# Mutating a nanobody against the KH domain of Era

The target is the KH type-2 domain of the GTPase Era from Caulobacter vibrioides.

Target sequence: VHEELPYAATVETTAFEERKDGSVRIEQTILVEREGQRVIVIGKGGQTLKWIGQASREELCDILDRKVHLFLHVKVKE

Starting nanobody, numbered sequentially along the chain: QLQLVETGGGLVKPGGSLRLSCVVSGFTISDYYMAWVRQAPGKELEWVSTIDGERGTTYYEDSVRGRFTISTDNAKNTLYLQMSSLKPEDTAVYYCARLPLRVNVDDEGDDPWGQGTQVTVSS

Backbone model:
Amino acid sequence: VHEELPYAATVETTAFEERKDGSVRIEQTILVEREGQRVIVIGKGGQTLKWIGQASREELCDILDRKVHLFLHVKVKE
Amino acid sequence: QLQLVETGGGLVKPGGSLRLSCVVSGFTISDYYMAWVRQAPGKELEWVSTIDGERGTTYYEDSVRGRFTISTDNAKNTLYLQMSSLKPEDTAVYYCARLPLRVNVDDEGDDPWGQGTQVTVSS
Repeated sequence: VHEELPYAATVETTAFEERKDGSVRIEQTILVEREGQRVIVIGKGGQTLKWIGQASREELCDILDRKVHLFLHVKVKE
Repeated sequence: QLQLVETGGGLVKPGGSLRLSCVVSGFTISDYYMAWVRQAPGKELEWVSTIDGERGTTYYEDSVRGRFTISTDNAKNTLYLQMSSLKPEDTAVYYCARLPLRVNVDDEGDDPWGQGTQVTVSS
């Protein structure tokens, strides 16, 4: 995940909640400094962001030993 | 079904102008960030411009700032790129894209871009 992001990017977890079935819902926001960086993170057809998300979800599943439902935002830092 | 259709490309001399259009169906452009992205032959994709559909805030890549203007017509659900002072280095296929605000990683669906419209700037 880190190697796919610009050096200036910051990742925040913006929601973490346990669901009734034992899985975890996680929202994360990737903050970038410029719009061009946001478009790069998203990539053609959203594919880069999807790959980042899939890798992050797998890491989180391994760390938490639970099923993870991951949602990502990419925002430009104001 | 999401659909983005770019039109307005063509052959133009240096210094000329073109207006690209992207007619969108399946979603409301004012709810999303919308962008123009281009790809010249043999080069990687290059971001051109973005508009925040909700707020109207615009963003431009440095090389097009002052020459290109991104805009929307929400009544027609259409995105525009007004290009002026065109240069040979602007030659590329231009794509209209919806940029996701929030991605559910479990969702297998794609966020499609359009098929593109060719802009050629040559003497």

Every structure and binding outcome here comes from prediction, and none has been measured.

Step 1. What happens to predicted binding with Val103Ile and Asn104Trp, both in the binder's CDR3 loop, is that it goes down. In the starting design, our first reference, Val103 touches the target's Leu49 and forms a backbone hydrogen bond with its Leu72, while Asn104 rests against its Phe71. The mutant cannot be placed reliably on the target, so contacts cannot say which mutation is responsible. Neither is kept.

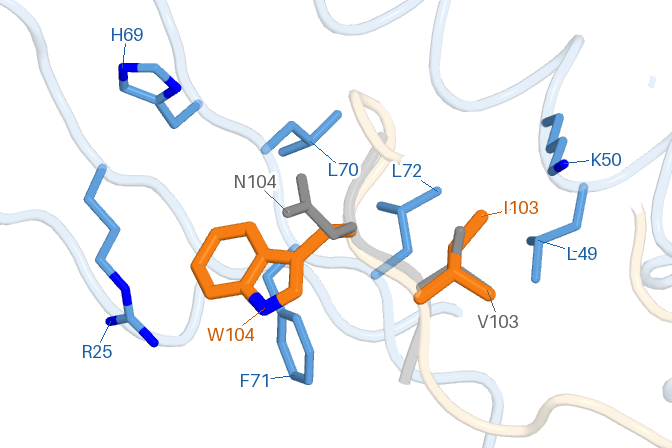
Val103Ile and Asn104Trp, with old side chains in gray, new ones in orange, and target residues including Leu49, Phe71 and Leu72 in blue. Throughout, dashed lines are the polar contacts of just the one model drawn; the description keeps to bonds found in a majority of the models.

Step 2. Under Glu108Tyr in CDR3, predicted affinity for the target goes up sharply. The glutamate holds the target's Lys50 through a backbone hydrogen bond, whereas tyrosine lies against that residue, its ring probably suiting the lysine's long hydrocarbon stem. Elsewhere, binder Val37 gains contact with target Val39, while binder Tyr59 and Leu99 lose touch with target Glu35 and Arg38, respectively. This design becomes the reference.

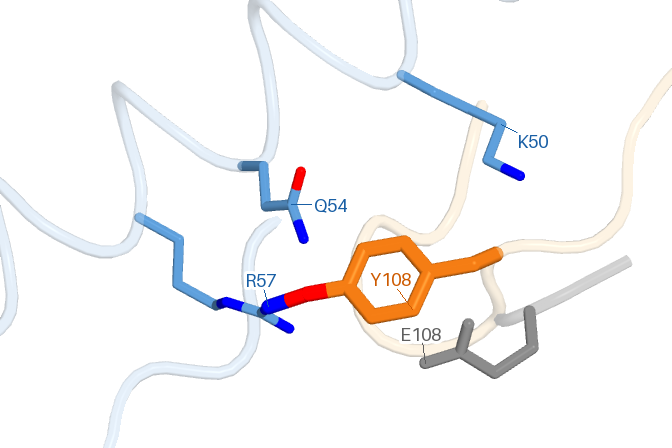
Glu108Tyr beside the target's Lys50, Gln54 and Arg57.

Step 3. The form of the binder carrying Thr50Asp and Arg102Trp is predicted to grip the target far less tightly. In CDR2, Thr50 hydrogen bonds to target Glu35; aspartate puts a like charge there, though it gains a salt bridge to target Arg38. In CDR3, tryptophan keeps contact with the target's Phe71 and His73 but gives up arginine's salt bridge to its Glu27, and binder Val103 slips off target Leu49. Either mutation could be costly, and both are dropped.

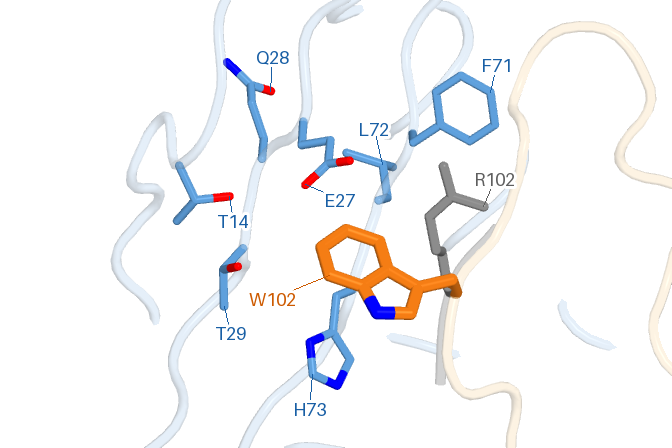
Arg102Trp among target residues including Glu27, Phe71, Leu72 and His73.

Step 4. Given Asp111Leu in CDR3, the binder is now expected to bind much less readily. Leucine reaches the target's Gly46 and Lys50, but the backbone hydrogen bond to its Gly45 disappears, as does a bond from binder Asp110 to target Gln47. New hydrogen bonds from the binder's Leu101 and Tyr108 apparently fail to compensate, and Asp111 stays.

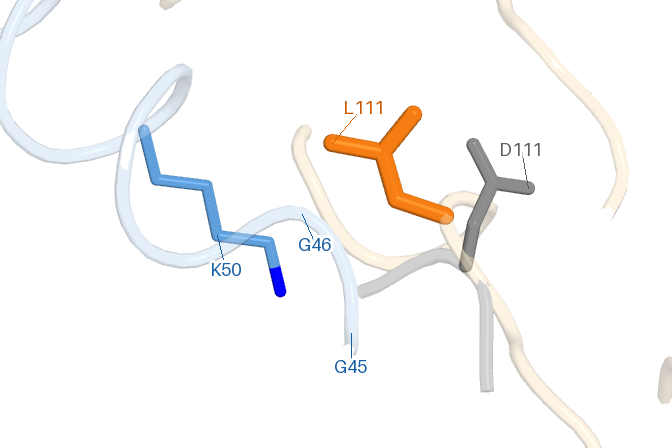
Asp111Leu with the target's Gly45, Gly46 and Lys50.

Step 5. With Asn104Asp, predicted binding stays put. Both side chains lean on Phe71 in a target strand, and their similar shapes suggest why the swap is tolerated despite the added charge. The reference keeps asparagine.

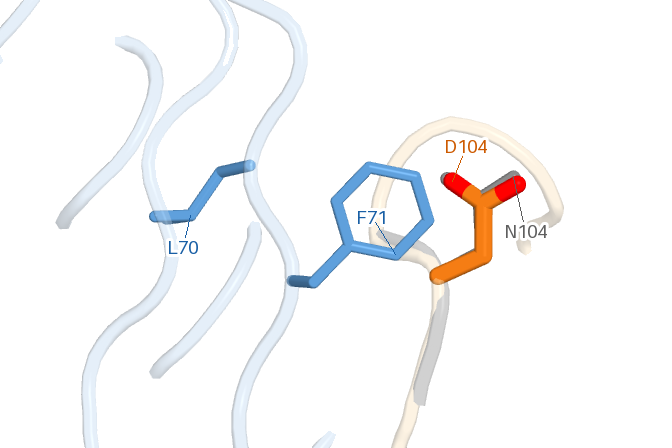
Asn104Asp next to the target's Leu70 and Phe71.

Step 6. Under Val105Gln and Asp106Tyr in CDR3, computed affinity falls steeply. Val105 normally nestles between a target helix (Gly53, Arg57) and strand (Leu70, Leu72), while Asp106 forms a salt bridge with target Arg57 and a hydrogen bond with target His69. No dependable bound arrangement emerges for the mutant. A polar group in a greasy niche and a lost charge pair are both plausible causes, and neither mutation survives.

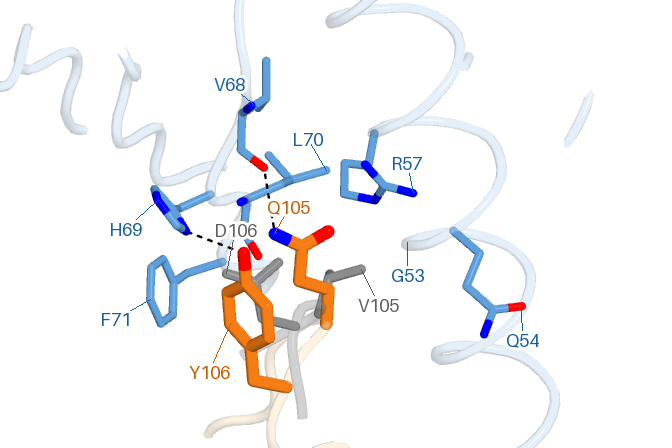
Val105Gln and Asp106Tyr with target residues including Gly53, Arg57, His69 and Leu70.

Step 7. The Leu101Glu form of the binder grips the target more tightly in the prediction. This CDR3 leucine only grazes the target, whereas glutamate forms a backbone-to-backbone hydrogen bond with Val74 on the target's strand. Binder Leu99 also settles against target Arg38 and Val39, and the backbone of binder Pro100 bonds to that arginine. The gain may come from a better-seated loop, since the new charge makes no salt bridge. This is the new reference.

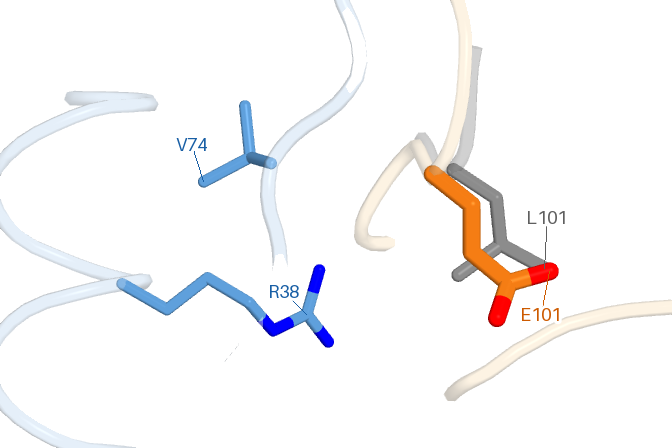
Leu101Glu with the target's Arg38 and Val74.

Step 8. Carrying Leu99Val in CDR3, the binder is predicted to bind far less readily. Leucine spans Arg38, Val39 and Ile42 on a target helix, but valine reaches only Val39. It is still hydrophobic but seems too short, and a regained contact between binder Tyr59 and target Glu35 does not rescue it. Leu99 stays.

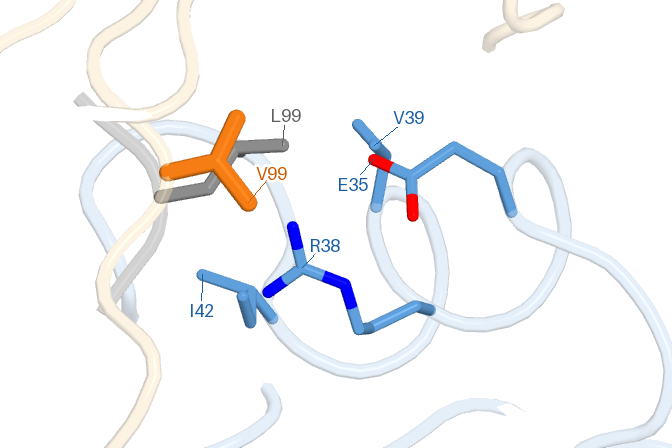
Leu99Val facing the target's Glu35, Arg38, Val39 and Ile42.

Step 9. What happens to modelled binding with Asp111His is that it goes down. Histidine touches target Gly46 in place of the backbone bond to target Gly45. Despite some gains elsewhere, the binder's Val37 and Leu99 lose target Val39, and its Tyr95 loses a hydrogen bond to target Lys44, suggesting that the disturbance spreads. The mutation is discarded.

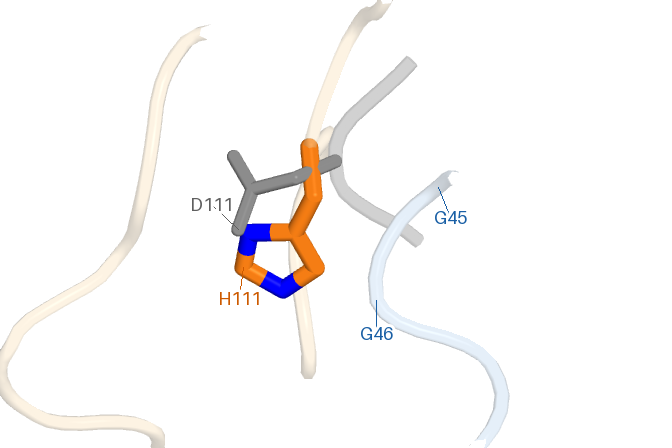
Asp111His beside the target's Gly45 and Gly46.

Step 10. Under Asp31Asn, predicted affinity holds steady. Neither residue at this CDR1 position makes a lasting contact with the target, so removing the charge probably has little to act on. The reference is unchanged.

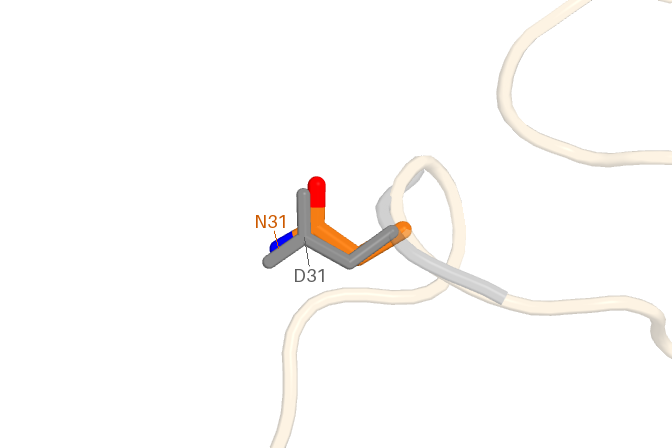
Asp31Asn, with no target residue near enough to be drawn.

Step 11. The Val105Lys form is expected to grip the target much less tightly. Valine fits among the target's Gly53, Gln54, Arg57, Leu70 and Leu72, with its backbone bonded to Leu70. The lysine version has no trustworthy placement, plausibly because a long, charged side chain cannot occupy that snug space. Valine is retained.

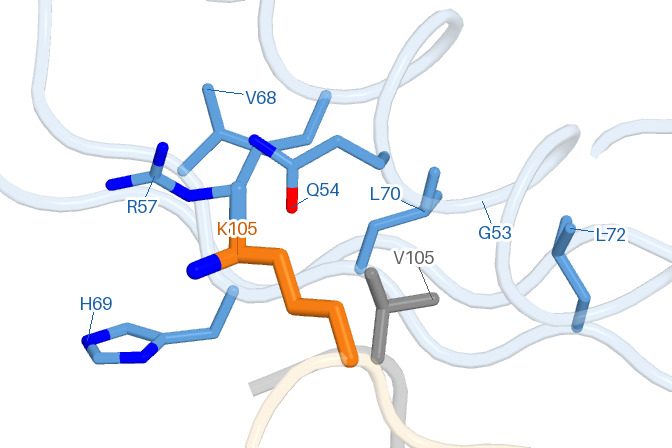
Val105Lys amid target residues including Gly53, Arg57, Leu70 and Leu72.

Step 12. With Val105Glu, the binder is predicted to bind far less readily. Again no reliable complex emerges, although glutamate could in principle pair with target Arg57. Since both charges fare badly, the niche seems to need valine's compact, nonpolar shape, and the reference keeps it.

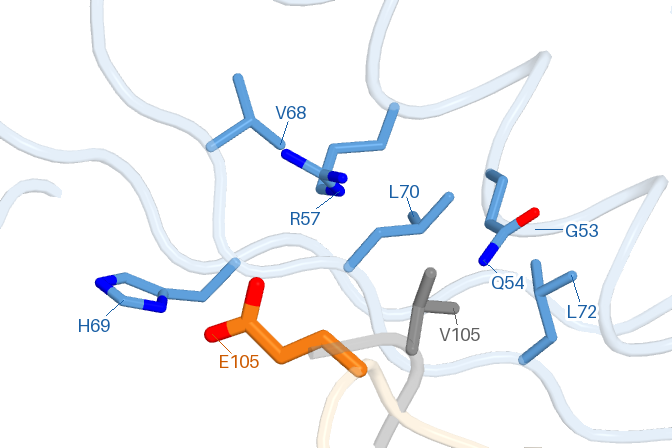
Val105Glu amid target residues including Gln54, Arg57, Leu70 and Leu72.

Step 13. With Pro100Ala in CDR3, computed binding goes down. The backbone hydrogen bond to target Arg38 survives, but alanine loses proline's contact with target Ile42. The ring probably supplies useful hydrophobic surface and may also stiffen the loop. Proline stays.

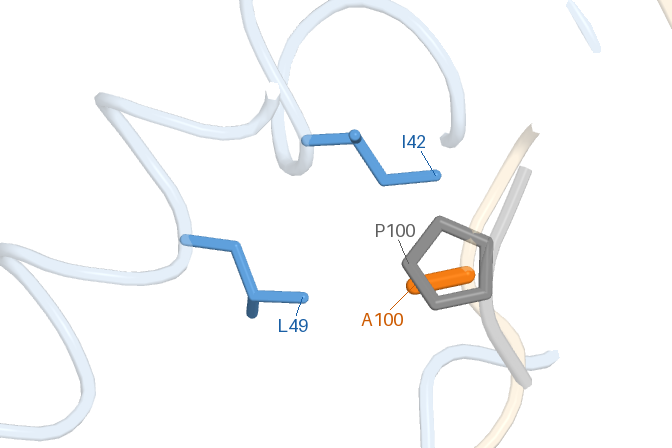
Pro100Ala near the target's Ile42 and Leu49.

Step 14. Under Leu99Asn, predicted affinity drops heavily. Asparagine keeps target Ile42 but loses Arg38 and Val39 on the same helix, although binder Tyr33 picks up contact with the arginine. Taken with the valine result, this suggests that the position needs both reach and nonpolar character. The mutation is dropped.

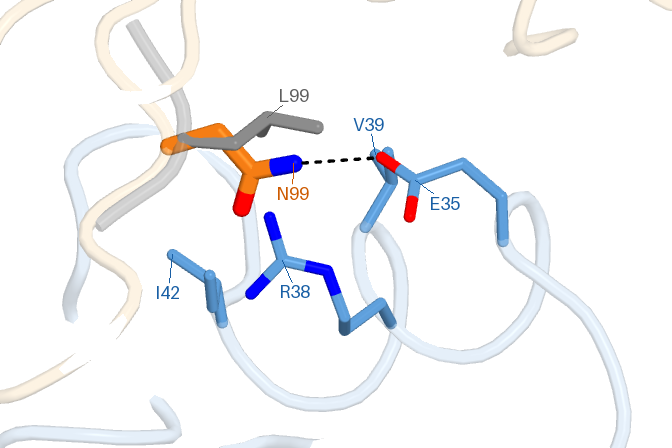
Leu99Asn facing the target's Glu35, Arg38, Val39 and Ile42.

Step 15. The Asp111Gln form is modelled as gripping the target less tightly. Like leucine and histidine, glutamine touches target Gly46 and forfeits the backbone bond to target Gly45. That such different side chains share this loss suggests aspartate helps hold the loop in a suitable shape, and it remains in place.

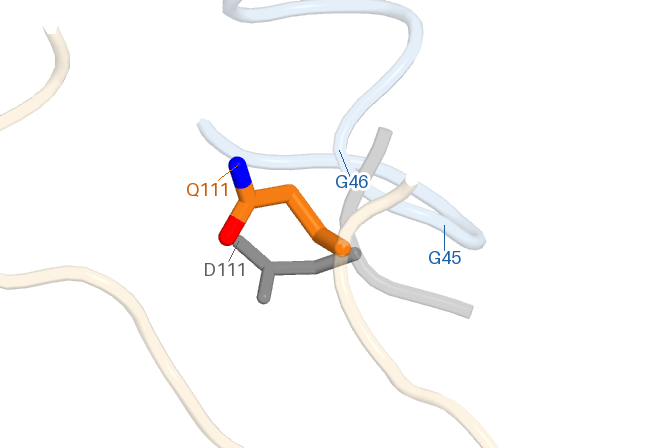
Asp111Gln beside the target's Gly45 and Gly46.

Step 16. Given Gly109Gln in CDR3, the binder is expected to bind as before. Glycine only brushes the target's Gln47 and Lys50, and glutamine finds no steady partner, so the added side chain appears to contribute little. It is not carried forward.

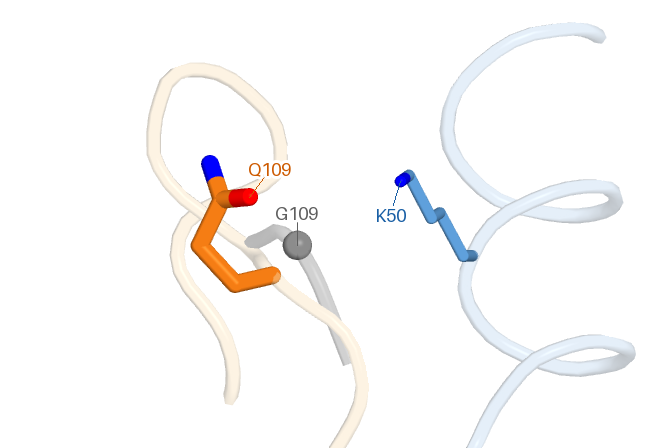
Gly109Gln near the target's Lys50.

Step 17. What happens to predicted binding with Asp31Asn and Val103Ile is that it goes up. Binder residue 31 still has no steady contact, and its mutation alone is neutral in step 10, which points to isoleucine. Ile103 keeps valine's contact with target Leu49 and backbone bond to target Leu72, while binder Tyr108 loses touch with Leu49. The extra carbon may fill the space better, though the contacts do not show why. The result also casts suspicion on Asn104Trp in step 1, albeit in a different background. Both of this step's mutations enter the reference.

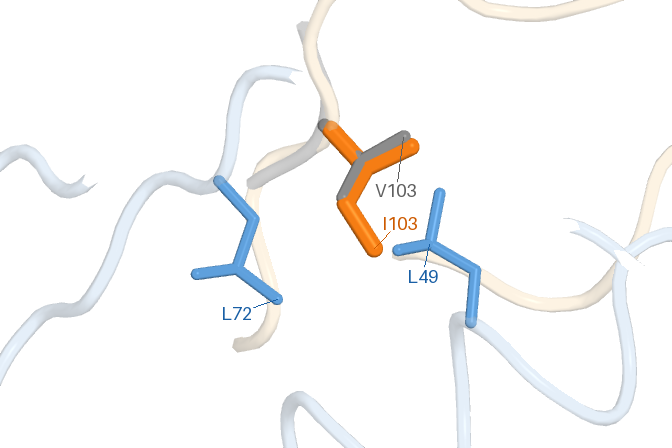
Val103Ile with the target's Leu49 and Leu72.

Step 18. Under Tyr33Trp in CDR1, computed affinity holds steady. Tyrosine skims target Arg38, and tryptophan only skims that residue and target Glu35. The larger ring apparently finds nothing firm to rest on, so tyrosine stays.

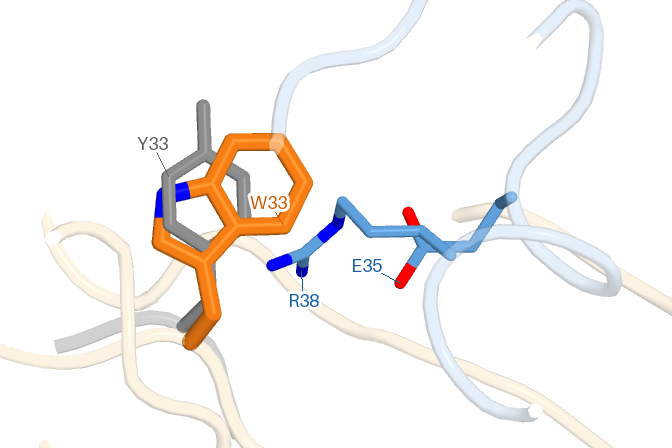
Tyr33Trp near the target's Glu35 and Arg38.

Step 19. The Ile103Phe form is predicted to grip the target far less tightly. Phenylalanine keeps isoleucine's contacts and also presses against target Leu72, but hydrogen bonds from binder Arg102 to target His73 and from binder Gly109 to target Lys50 vanish. The ring is probably too bulky, nudging other parts of the loop out of place. Isoleucine is kept.

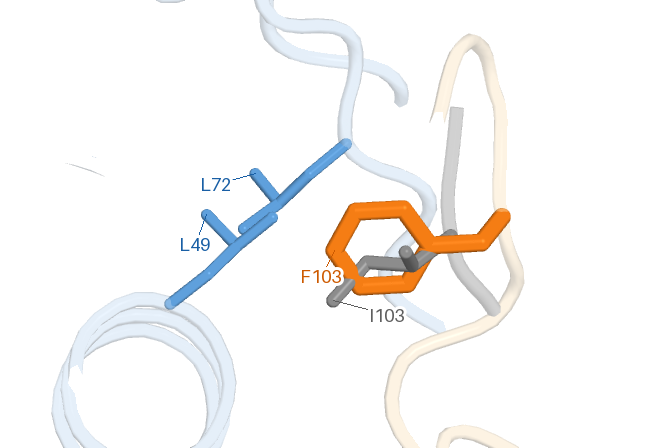
Ile103Phe with the target's Leu49 and Leu72.

The best design overall comes from step 17 and carries Asp31Asn, Leu101Glu, Val103Ile and Glu108Tyr. It is predicted to bind far better than the starting nanobody, with a confidently modelled interface.

Final sequence: QLQLVETGGGLVKPGGSLRLSCVVSGFTISNYYMAWVRQAPGKELEWVSTIDGERGTTYYEDSVRGRFTISTDNAKNTLYLQMSSLKPEDTAVYYCARLPERINVDDYGDDPWGQGTQVTVSS

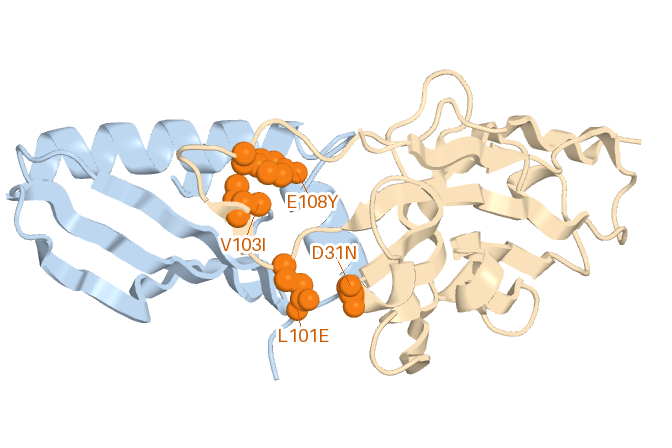
The whole final complex, with the target in pale blue, the binder in pale orange and the side chains that differ from the start as orange spheres.

What the predictions favor against this target is a CDR3 that runs along its strand, with binder positions 101, 103 and 105 making backbone hydrogen bonds to target Val74, Leu72 and Leu70. Glutamate does better than leucine at 101. The nearby hydrophobic side chains need a close fit: leucine at 99, proline at 100, isoleucine at 103 and valine at 105.

Around that core, the favored binder lays Tyr108 against target Lys50, pairs Arg102 and Asp106 with target Glu27 and Arg57, and keeps Asp111 with its backbone bond to target Gly45. Binder Thr50 hydrogen bonds to target Glu35, although positions 50, 102 and 106 are tested only in paired mutations. The framework adds untested contacts, with Trp47 on the target helix around Val39, and Leu45, Tyr95 and Trp113 around target Lys44.

The predictions argue against long, charged side chains at binder position 105, a bulky ring at 103, a shorter or polar residue at 99, and replacing Pro100 or Asp111. The single swaps tried at 31, 33, 104 and 109 make little predicted difference.